The target is pyrimidine/purine nucleoside phosphorylase: MSTQFDQVSVIKKANIYFDGKCVSHSVLFADGTKKTIGVIFPSTLKFNTGAAEIMELNAGKCRIRLAGATDWETYEGGQQFNVPANSSFDIETIDTLDYVCHFV

The starting binder is a nanobody: EVQLVESGGGLVQPGGSLRLSCAASGFTFDYNNYIGWVRRAPGKGEELVARINPYSGYTSYADSVKGRFTISADISKNTAYLQMNSLRVEDTAVYYCAKGWISPDPDAWGADYWGQGTLVTVSS

Modelled complex:
Amino acid sequence: MSTQFDQVSVIKKANIYFDGKCVSHSVLFADGTKKTIGVIFPSTLKFNTGAAEIMELNAGKCRIRLAGATDWETYEGGQQFNVPANSSFDIETIDTLDYVCHFV
Amino acid sequence: EVQLVESGGGLVQPGGSLRLSCAASGFTFDYNNYIGWVRRAPGKGEELVARINPYSGYTSYADSVKGRFTISADISKNTAYLQMNSLRVEDTAVYYCAKGWISPDPDAWGADYWGQGTLVTVSS
């Protein structure tokens, strides 16, 4: 199984969110698509979405609560979760997350 | 509590210039905080005129204002600015400063806090 992206451009300046609780880099593919790769340190954060997203977790552990939900769902490395377009999610990171964010 | 206070609006002739200011409090201009200027003209919807990420320096502009308007930020003063040059009658609107929400897509825009607005009138 591939653990790398090949032939991509990486934007050198890091994206730093919530005073360093989350950090990512944007990755640009030849076909014009964009993803981000990053880490989230232990914290509780809220993110909003424009486009729908798939959060693919390579490692770590978290709980997620999508907008409108009352209960949290637990995810670990090897799993992924979807976030609808024009929505939001709360994320409680228990063990540092290592992730790829896909925009749909 | 996040607050955004706009100033600098007024009456100006076509071809003139104005500089709008947005003083922010309750958060700082660092780490993926977008500030935007949104305008609303009578009988028209809202238009995102310009936005800036003060940390990265990234800016973007509506096609209607490219080359005429410049957004900037002074992190030490927690203030964003919109320099409006070569003003036209169609630039007449109430201009709002807005704070963008935070997204895993650093380029996505939406606002969760708004100022009260400052009126810009461009007429002879």

The site consists mainly of target strands and adjoining loops. The nanobody's third binding loop, CDR3, makes most of the starting contacts, reaching target aromatics such as Y17 and F47, the N48 backbone and the charged K34. CDR1 and CDR2 meet the target between K13 and D19.

Numbering is sequential along each chain. All structures and effects come from comparing computed predictions of the interface, and none is measured.

## Trial 1: D105->N and P106->D

In CDR3, D105 forms a salt bridge with target K34 and rests against target F103, while P106 touches target N15. With both mutated, the modelled interaction gets much weaker. No reliable pose emerges, so lost charge pairing and lost proline rigidity are only possible explanations.

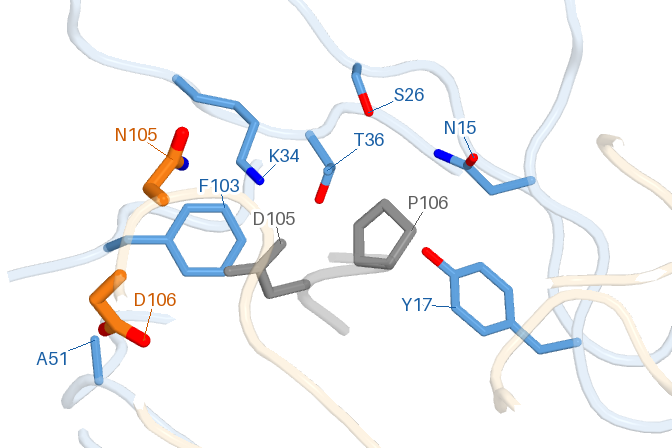
D105->N and P106->D are overlaid on the earlier pose, with old side chains gray, new ones orange and target residues, including N15, K34 and F103, blue. In every panel, a dashed line is a polar contact in that particular model; the discussion ignores those that don't recur across predictions.

## Trial 2: Y55->G

This mutation removes a CDR2 ring that lies against target K13. Predicted binding hardly changes. Glycine makes no lasting contact, which suggests that the ring contributes little. The starting design is kept.

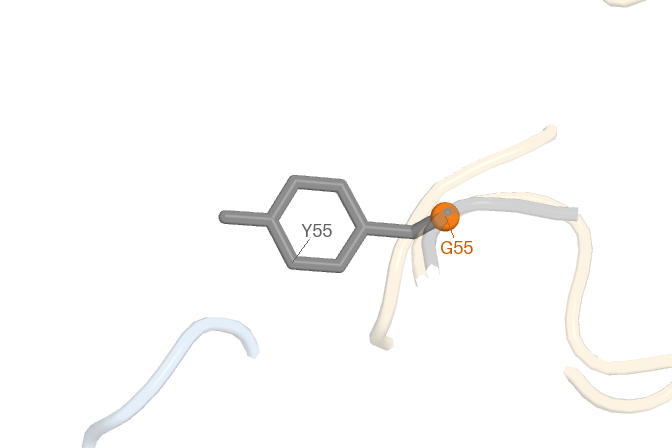
Y55->G is shown with the old binder overlaid on the new pose and no target residue close enough to draw.

## Trial 3: W109->Y

W109 in CDR3 has no stable contact with the target. Swapping it for the smaller tyrosine is expected to hurt. Y109 makes no stable contact either, so the contacts leave this result unexplained.

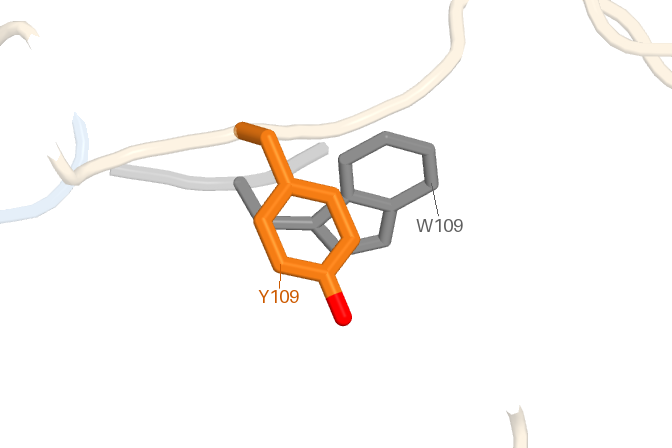
W109->Y is shown with no target residue near enough to draw.

## Trial 4: P54->A and P104->R

P54 in CDR2 makes no lasting target contact. P104 in CDR3 sits against target F47, E53 and F89, and its backbone hydrogen-bonds to target Y17. Together, the mutations weaken the modelled interaction.

R104 keeps those contacts and adds target M55, Y99, C101 and F103, with a hydrogen bond to Y99. Placing a charge among largely hydrophobic residues may cost more than it gains, although A54, still without contacts, could also be responsible.

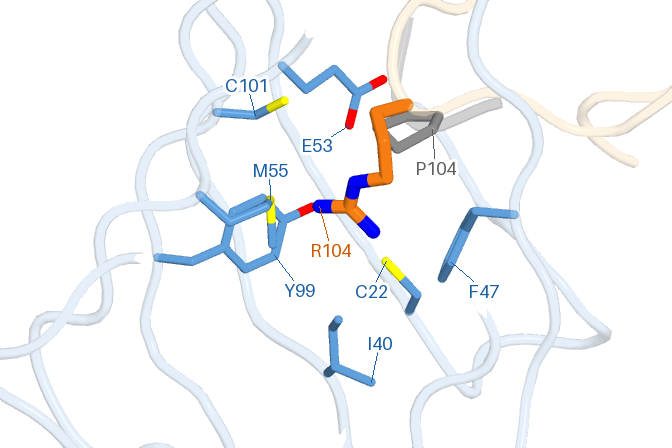
P104->R is shown among target residues including F47, E53, M55 and Y99.

## Trial 5: P104->L

Leucine replaces the proline that touches target F47, E53 and F89. The modelled interaction stays about as strong. L104 meets target F47, M55, F89 and C101, binder S103 takes over the bond to target Y17, and binder Y31 gains contact with target F18. The pocket seems to accept a larger hydrophobic group without rewarding it, and proline stays.

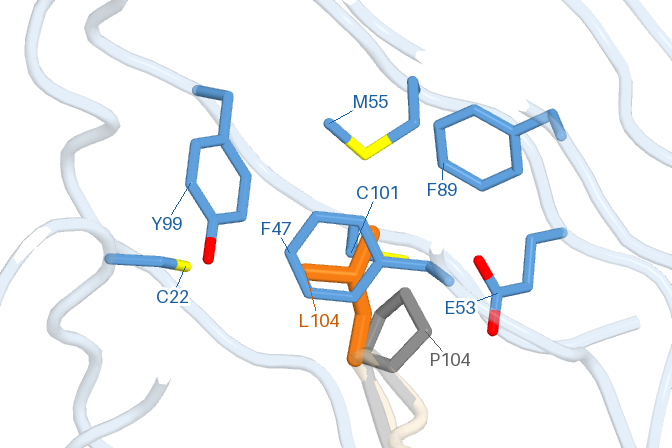
P104->L is shown with target F47, M55, F89 and C101.

## Trial 6: I102->S and P106->I

I102 in CDR3 nestles against target Y17, F18 and F47 and shares a backbone hydrogen bond with target N48. P106 touches target N15. This pair of mutations is expected to hurt badly. The variant has no dependable pose. Serine plausibly gives up hydrophobic packing, but its effect cannot be separated from the loss of proline.

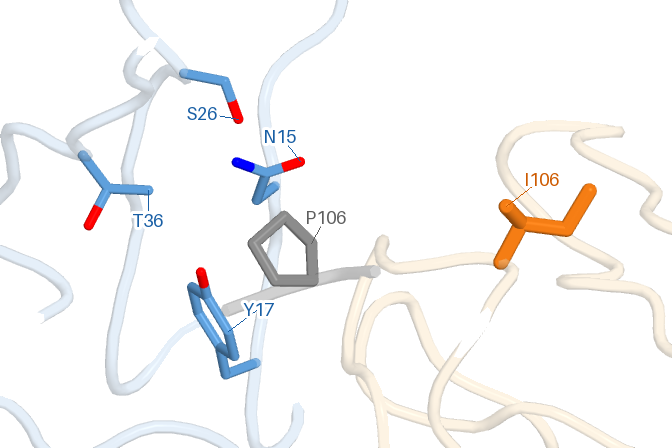
P106->I is overlaid on the earlier pose beside target N15, Y17, S26 and T36.

## Trial 7: P106->V

Here only the proline beside target N15 changes. The modelled interaction becomes far weaker, and the binder cannot be placed with confidence. All three variants lacking P106 fare poorly, suggesting that its ring holds CDR3 in a shape that fits the site.

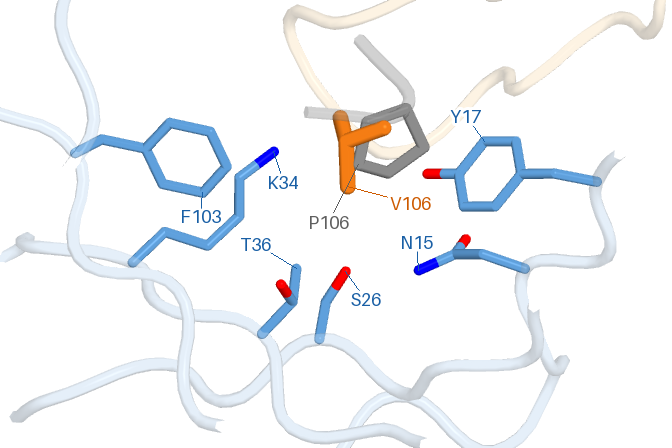
P106->V is shown near target N15, Y17, K34 and T36.

## Trial 8: Y34->D and P104->M

Y34 in CDR1 has no steady partner, while P104 faces target F47, E53 and F89. Mutating both leaves predicted binding about level. D34 finds no partner, M104 additionally reaches target M55, Y99, C101 and F103, and binder S103 picks up the bond to target Y17. Filling the pocket again appears to add little, unless the two mutations offset each other. Neither is kept.

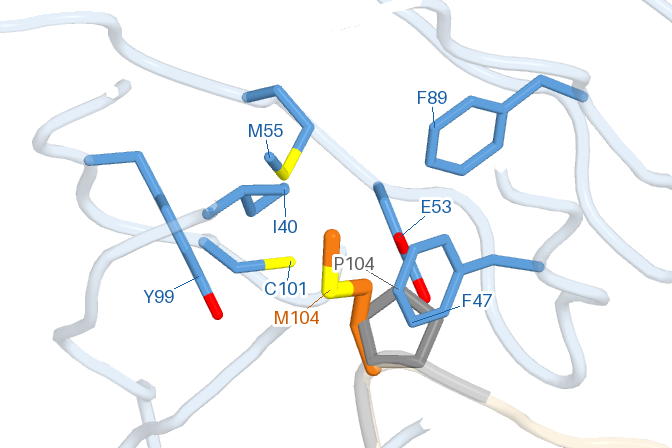
P104->M is shown with target F47, E53, M55, F89 and Y99.

## Trial 9: T59->D and G100->L

Neither T59 in CDR2 nor G100 in CDR3 touches the target consistently. With both replaced, the modelled interaction gets stronger, and this becomes the best design so far.

D59 makes a backbone hydrogen bond to target K13, binder Y58 settles against that lysine, and binder Y34 bonds to the target I16 backbone. A negative charge may suit the surroundings of K13, while L100, which has no steady target contact, may support the loop. Neither mutation can be credited alone.

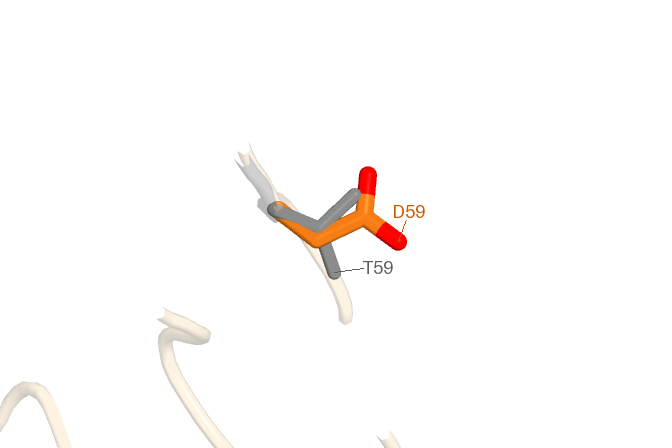
T59->D is shown with the old binder overlaid on the new pose and no target residue within drawing range.

## Trial 10: W101->Q

W101 in CDR3 lies against target N48. Glutamine here is expected to hurt. It still touches N48, but binder Y58 loses contact with target K13. The broad tryptophan ring may seat the binder in a way that a flexible polar chain cannot.

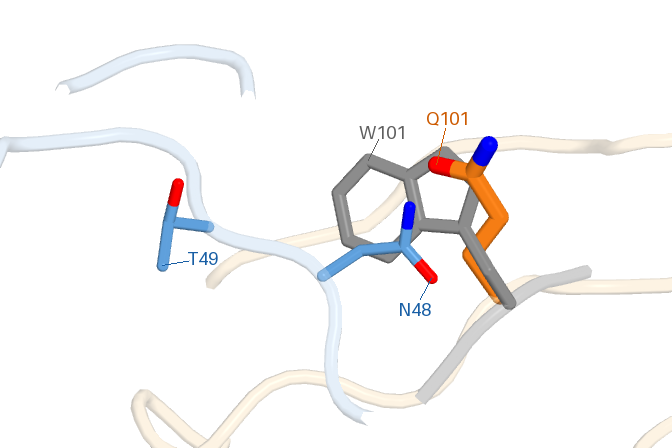
W101->Q is shown beside target N48 and T49.

## Trial 11: S103->R

The small S103 in CDR3 hydrogen-bonds to the backbone of target N48. Arginine makes the modelled interaction much weaker. There is no trustworthy pose to inspect, but a long, charged chain probably cannot fit where serine makes its short-range bond.

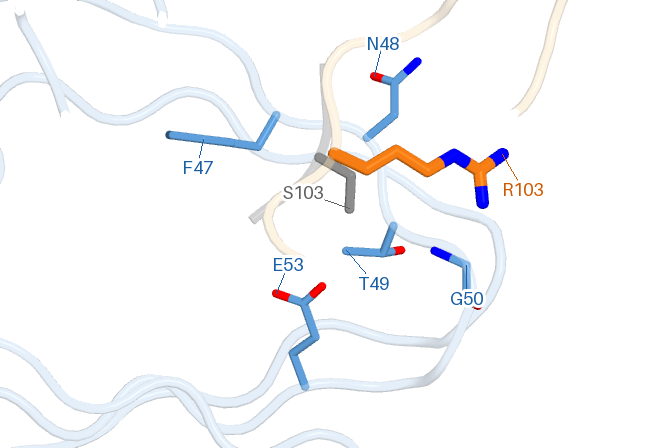
S103->R is shown with target F47, N48, T49, G50 and E53.

## Trial 12: S56->R and S103->F

S56 in CDR2 only grazes target D19, while S103 bonds to the target N48 backbone. Predicted binding falls sharply with these two mutations, and no clear pose results. Phenylalanine adds bulk and removes the hydroxyl, consistent with a need for a small polar residue at 103, though R56 may contribute.

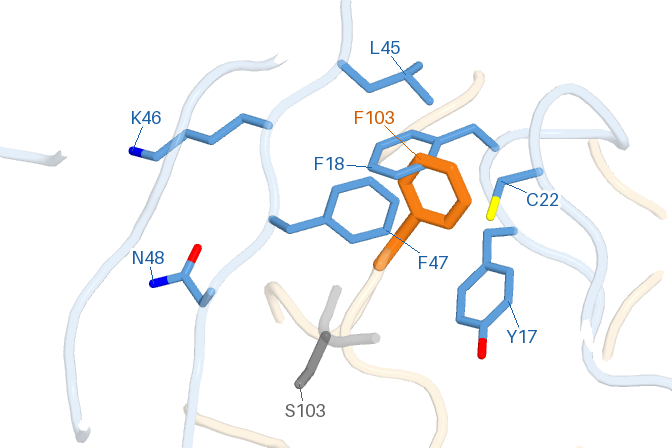
S103->F is overlaid on the earlier pose near target Y17, F18, F47 and N48.

## Trial 13: P104->V

Valine takes the place of the proline facing target F47, E53 and F89. The mutation is expected neither to help nor to hurt. V104 keeps the bond to target Y17 and the contact with F47, exchanging target E53 and F89 for M55, Y99 and C101. This looks like an even trade, and proline is retained.

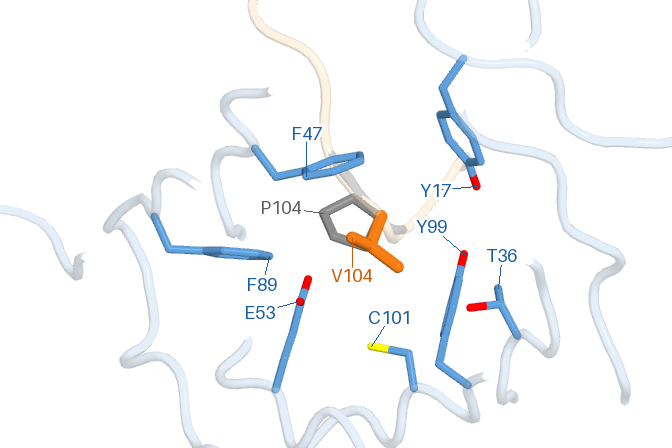
P104->V is shown with target Y17, F47, Y99 and C101.

## Trial 14: W101->L

Leucine replaces the tryptophan resting on target N48. The modelled interaction weakens. L101 still meets N48, but binder Y34 shifts from target I16 to F18. Binder Y58 and D59 let go of target K13, and binder K66 brings a like charge near it. Hydrophobicity alone seems insufficient at 101, where ring shape may help orient the binder.

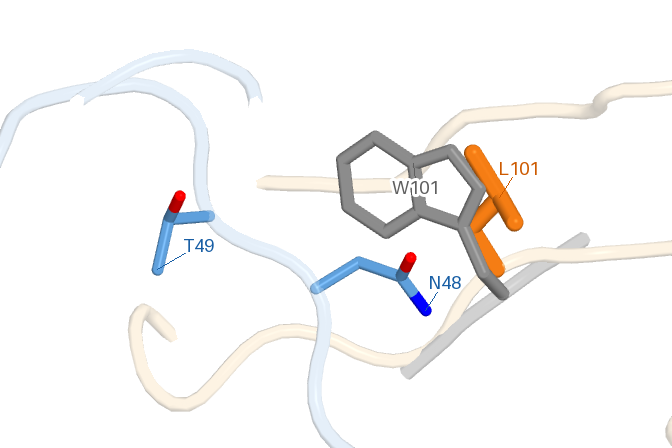
W101->L is shown next to target N48 and T49.

## Trial 15: Y55->H

In the best design so far, Y55 just brushes target D19. Histidine leaves predicted binding essentially unchanged. It sits more fully against D19, but this position again seems to matter little, and tyrosine stays.

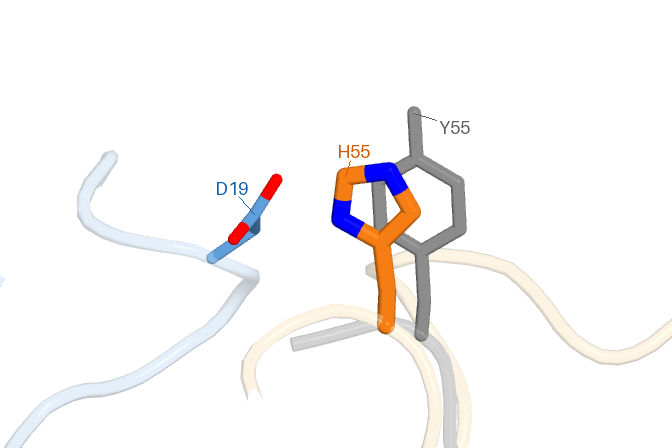
Y55->H is shown with target D19.

## Trial 16: N53->D

N53 in CDR2 has no persistent target contact, and aspartate adds a negative charge at nearly the same size. The mutation is expected to help, and it joins the best design so far. D53 lies near target D19, where like charges should repel, so this pairing does not explain the gain.

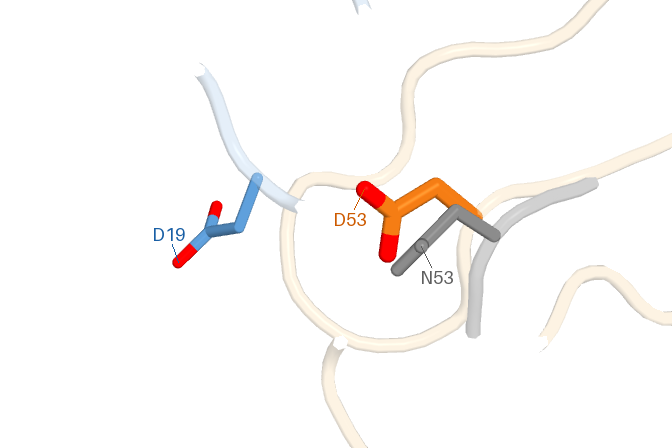
N53->D is shown near target D19.

## Trial 17: D53->R

This mutation reverses the charge of the binder aspartate next to target D19. The modelled interaction gets weaker. R53 forms a salt bridge with D19, and binder N32 reaches target F18. However, binder Y58 loses its bond to target A14 and its packing against I16, and binder D59 loses its bond to target K13. The longer side chain may win its ion pair by displacing the rest of CDR2.

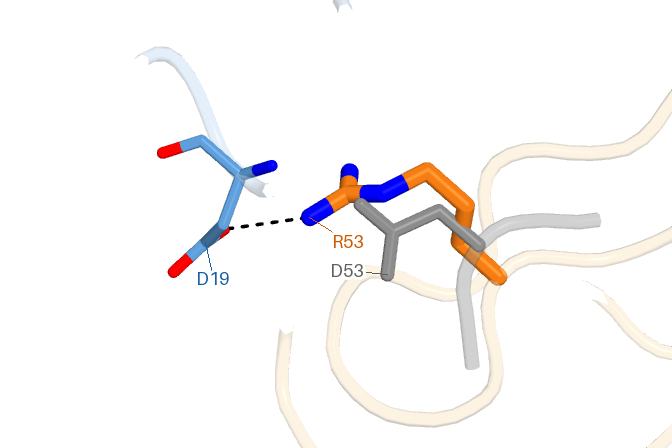
D53->R is shown beside target D19.

## Trial 18: W109->Y

W109 still has no stable target contact, but the binder now carries D53, D59 and L100. Tyrosine strengthens the modelled interaction this time and is kept. Y109 has no steady partner either, while binder Y58 gains contact with target N15. Since the same mutation is expected to hurt the starting design, its effect is probably indirect and dependent on the other residues.

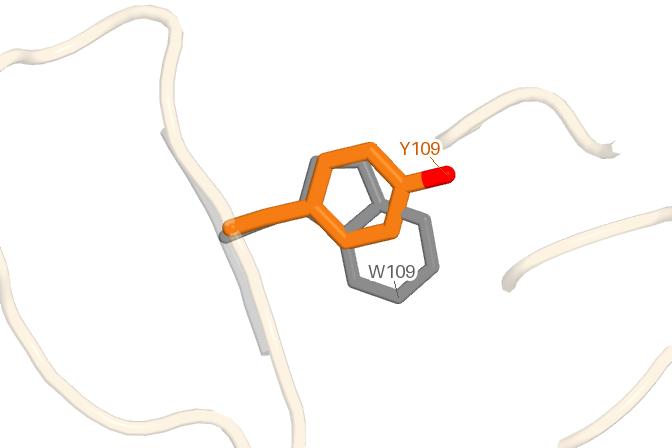
W109->Y is shown with no target residue close enough to appear.

## The resulting design

The best design overall is: EVQLVESGGGLVQPGGSLRLSCAASGFTFDYNNYIGWVRRAPGKGEELVARIDPYSGYDSYADSVKGRFTISADISKNTAYLQMNSLRVEDTAVYYCAKLWISPDPDAYGADYWGQGTLVTVSS

It carries N53->D, T59->D, G100->L and W109->Y. Its modelled interaction is far stronger than that of the starting design, and its interface is predicted with confidence.

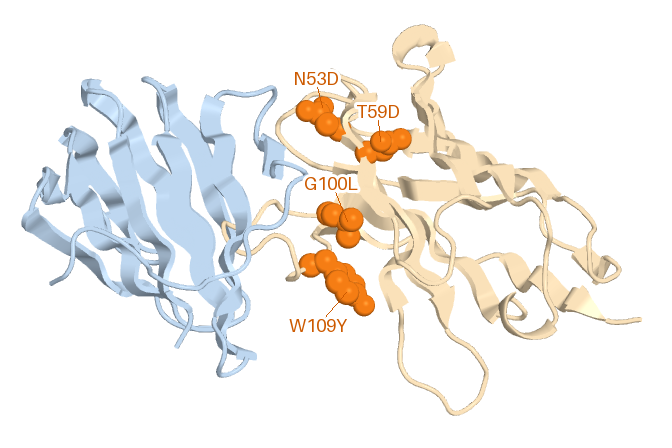
The whole final complex is shown with the target pale blue, the binder pale orange and the side chains that differ from the start as orange spheres.

## What the predictions favor

The predictions favor keeping binder residues 101 to 107 intact. That means a broad aromatic at 101 against target N48, a hydrophobic I102 among target Y17, F18 and F47, a small hydrogen-bonding serine at 103, and proline at 106. Acidic residues at 105 and 107 pair with target K34. The case for 102, 105 and 107 rests mainly on contacts, since none is mutated alone. Position 104 tolerates several hydrophobic side chains without a clear gain.

Outside CDR3, the favored design holds the target stretch from K13 to K21 through tyrosines at binder positions 31, 34 and 58 and aspartates at 53 and 59. Several of these bond to the target backbone, including D53 at target D19. D59 is supported only together with L100, and Y109 only in the later background, while position 55 is permissive.

The predictions argue against bulk at 103, against replacing P106 or W101, and against arginine at 53 and possibly at 104, even where it adds contacts or a salt bridge.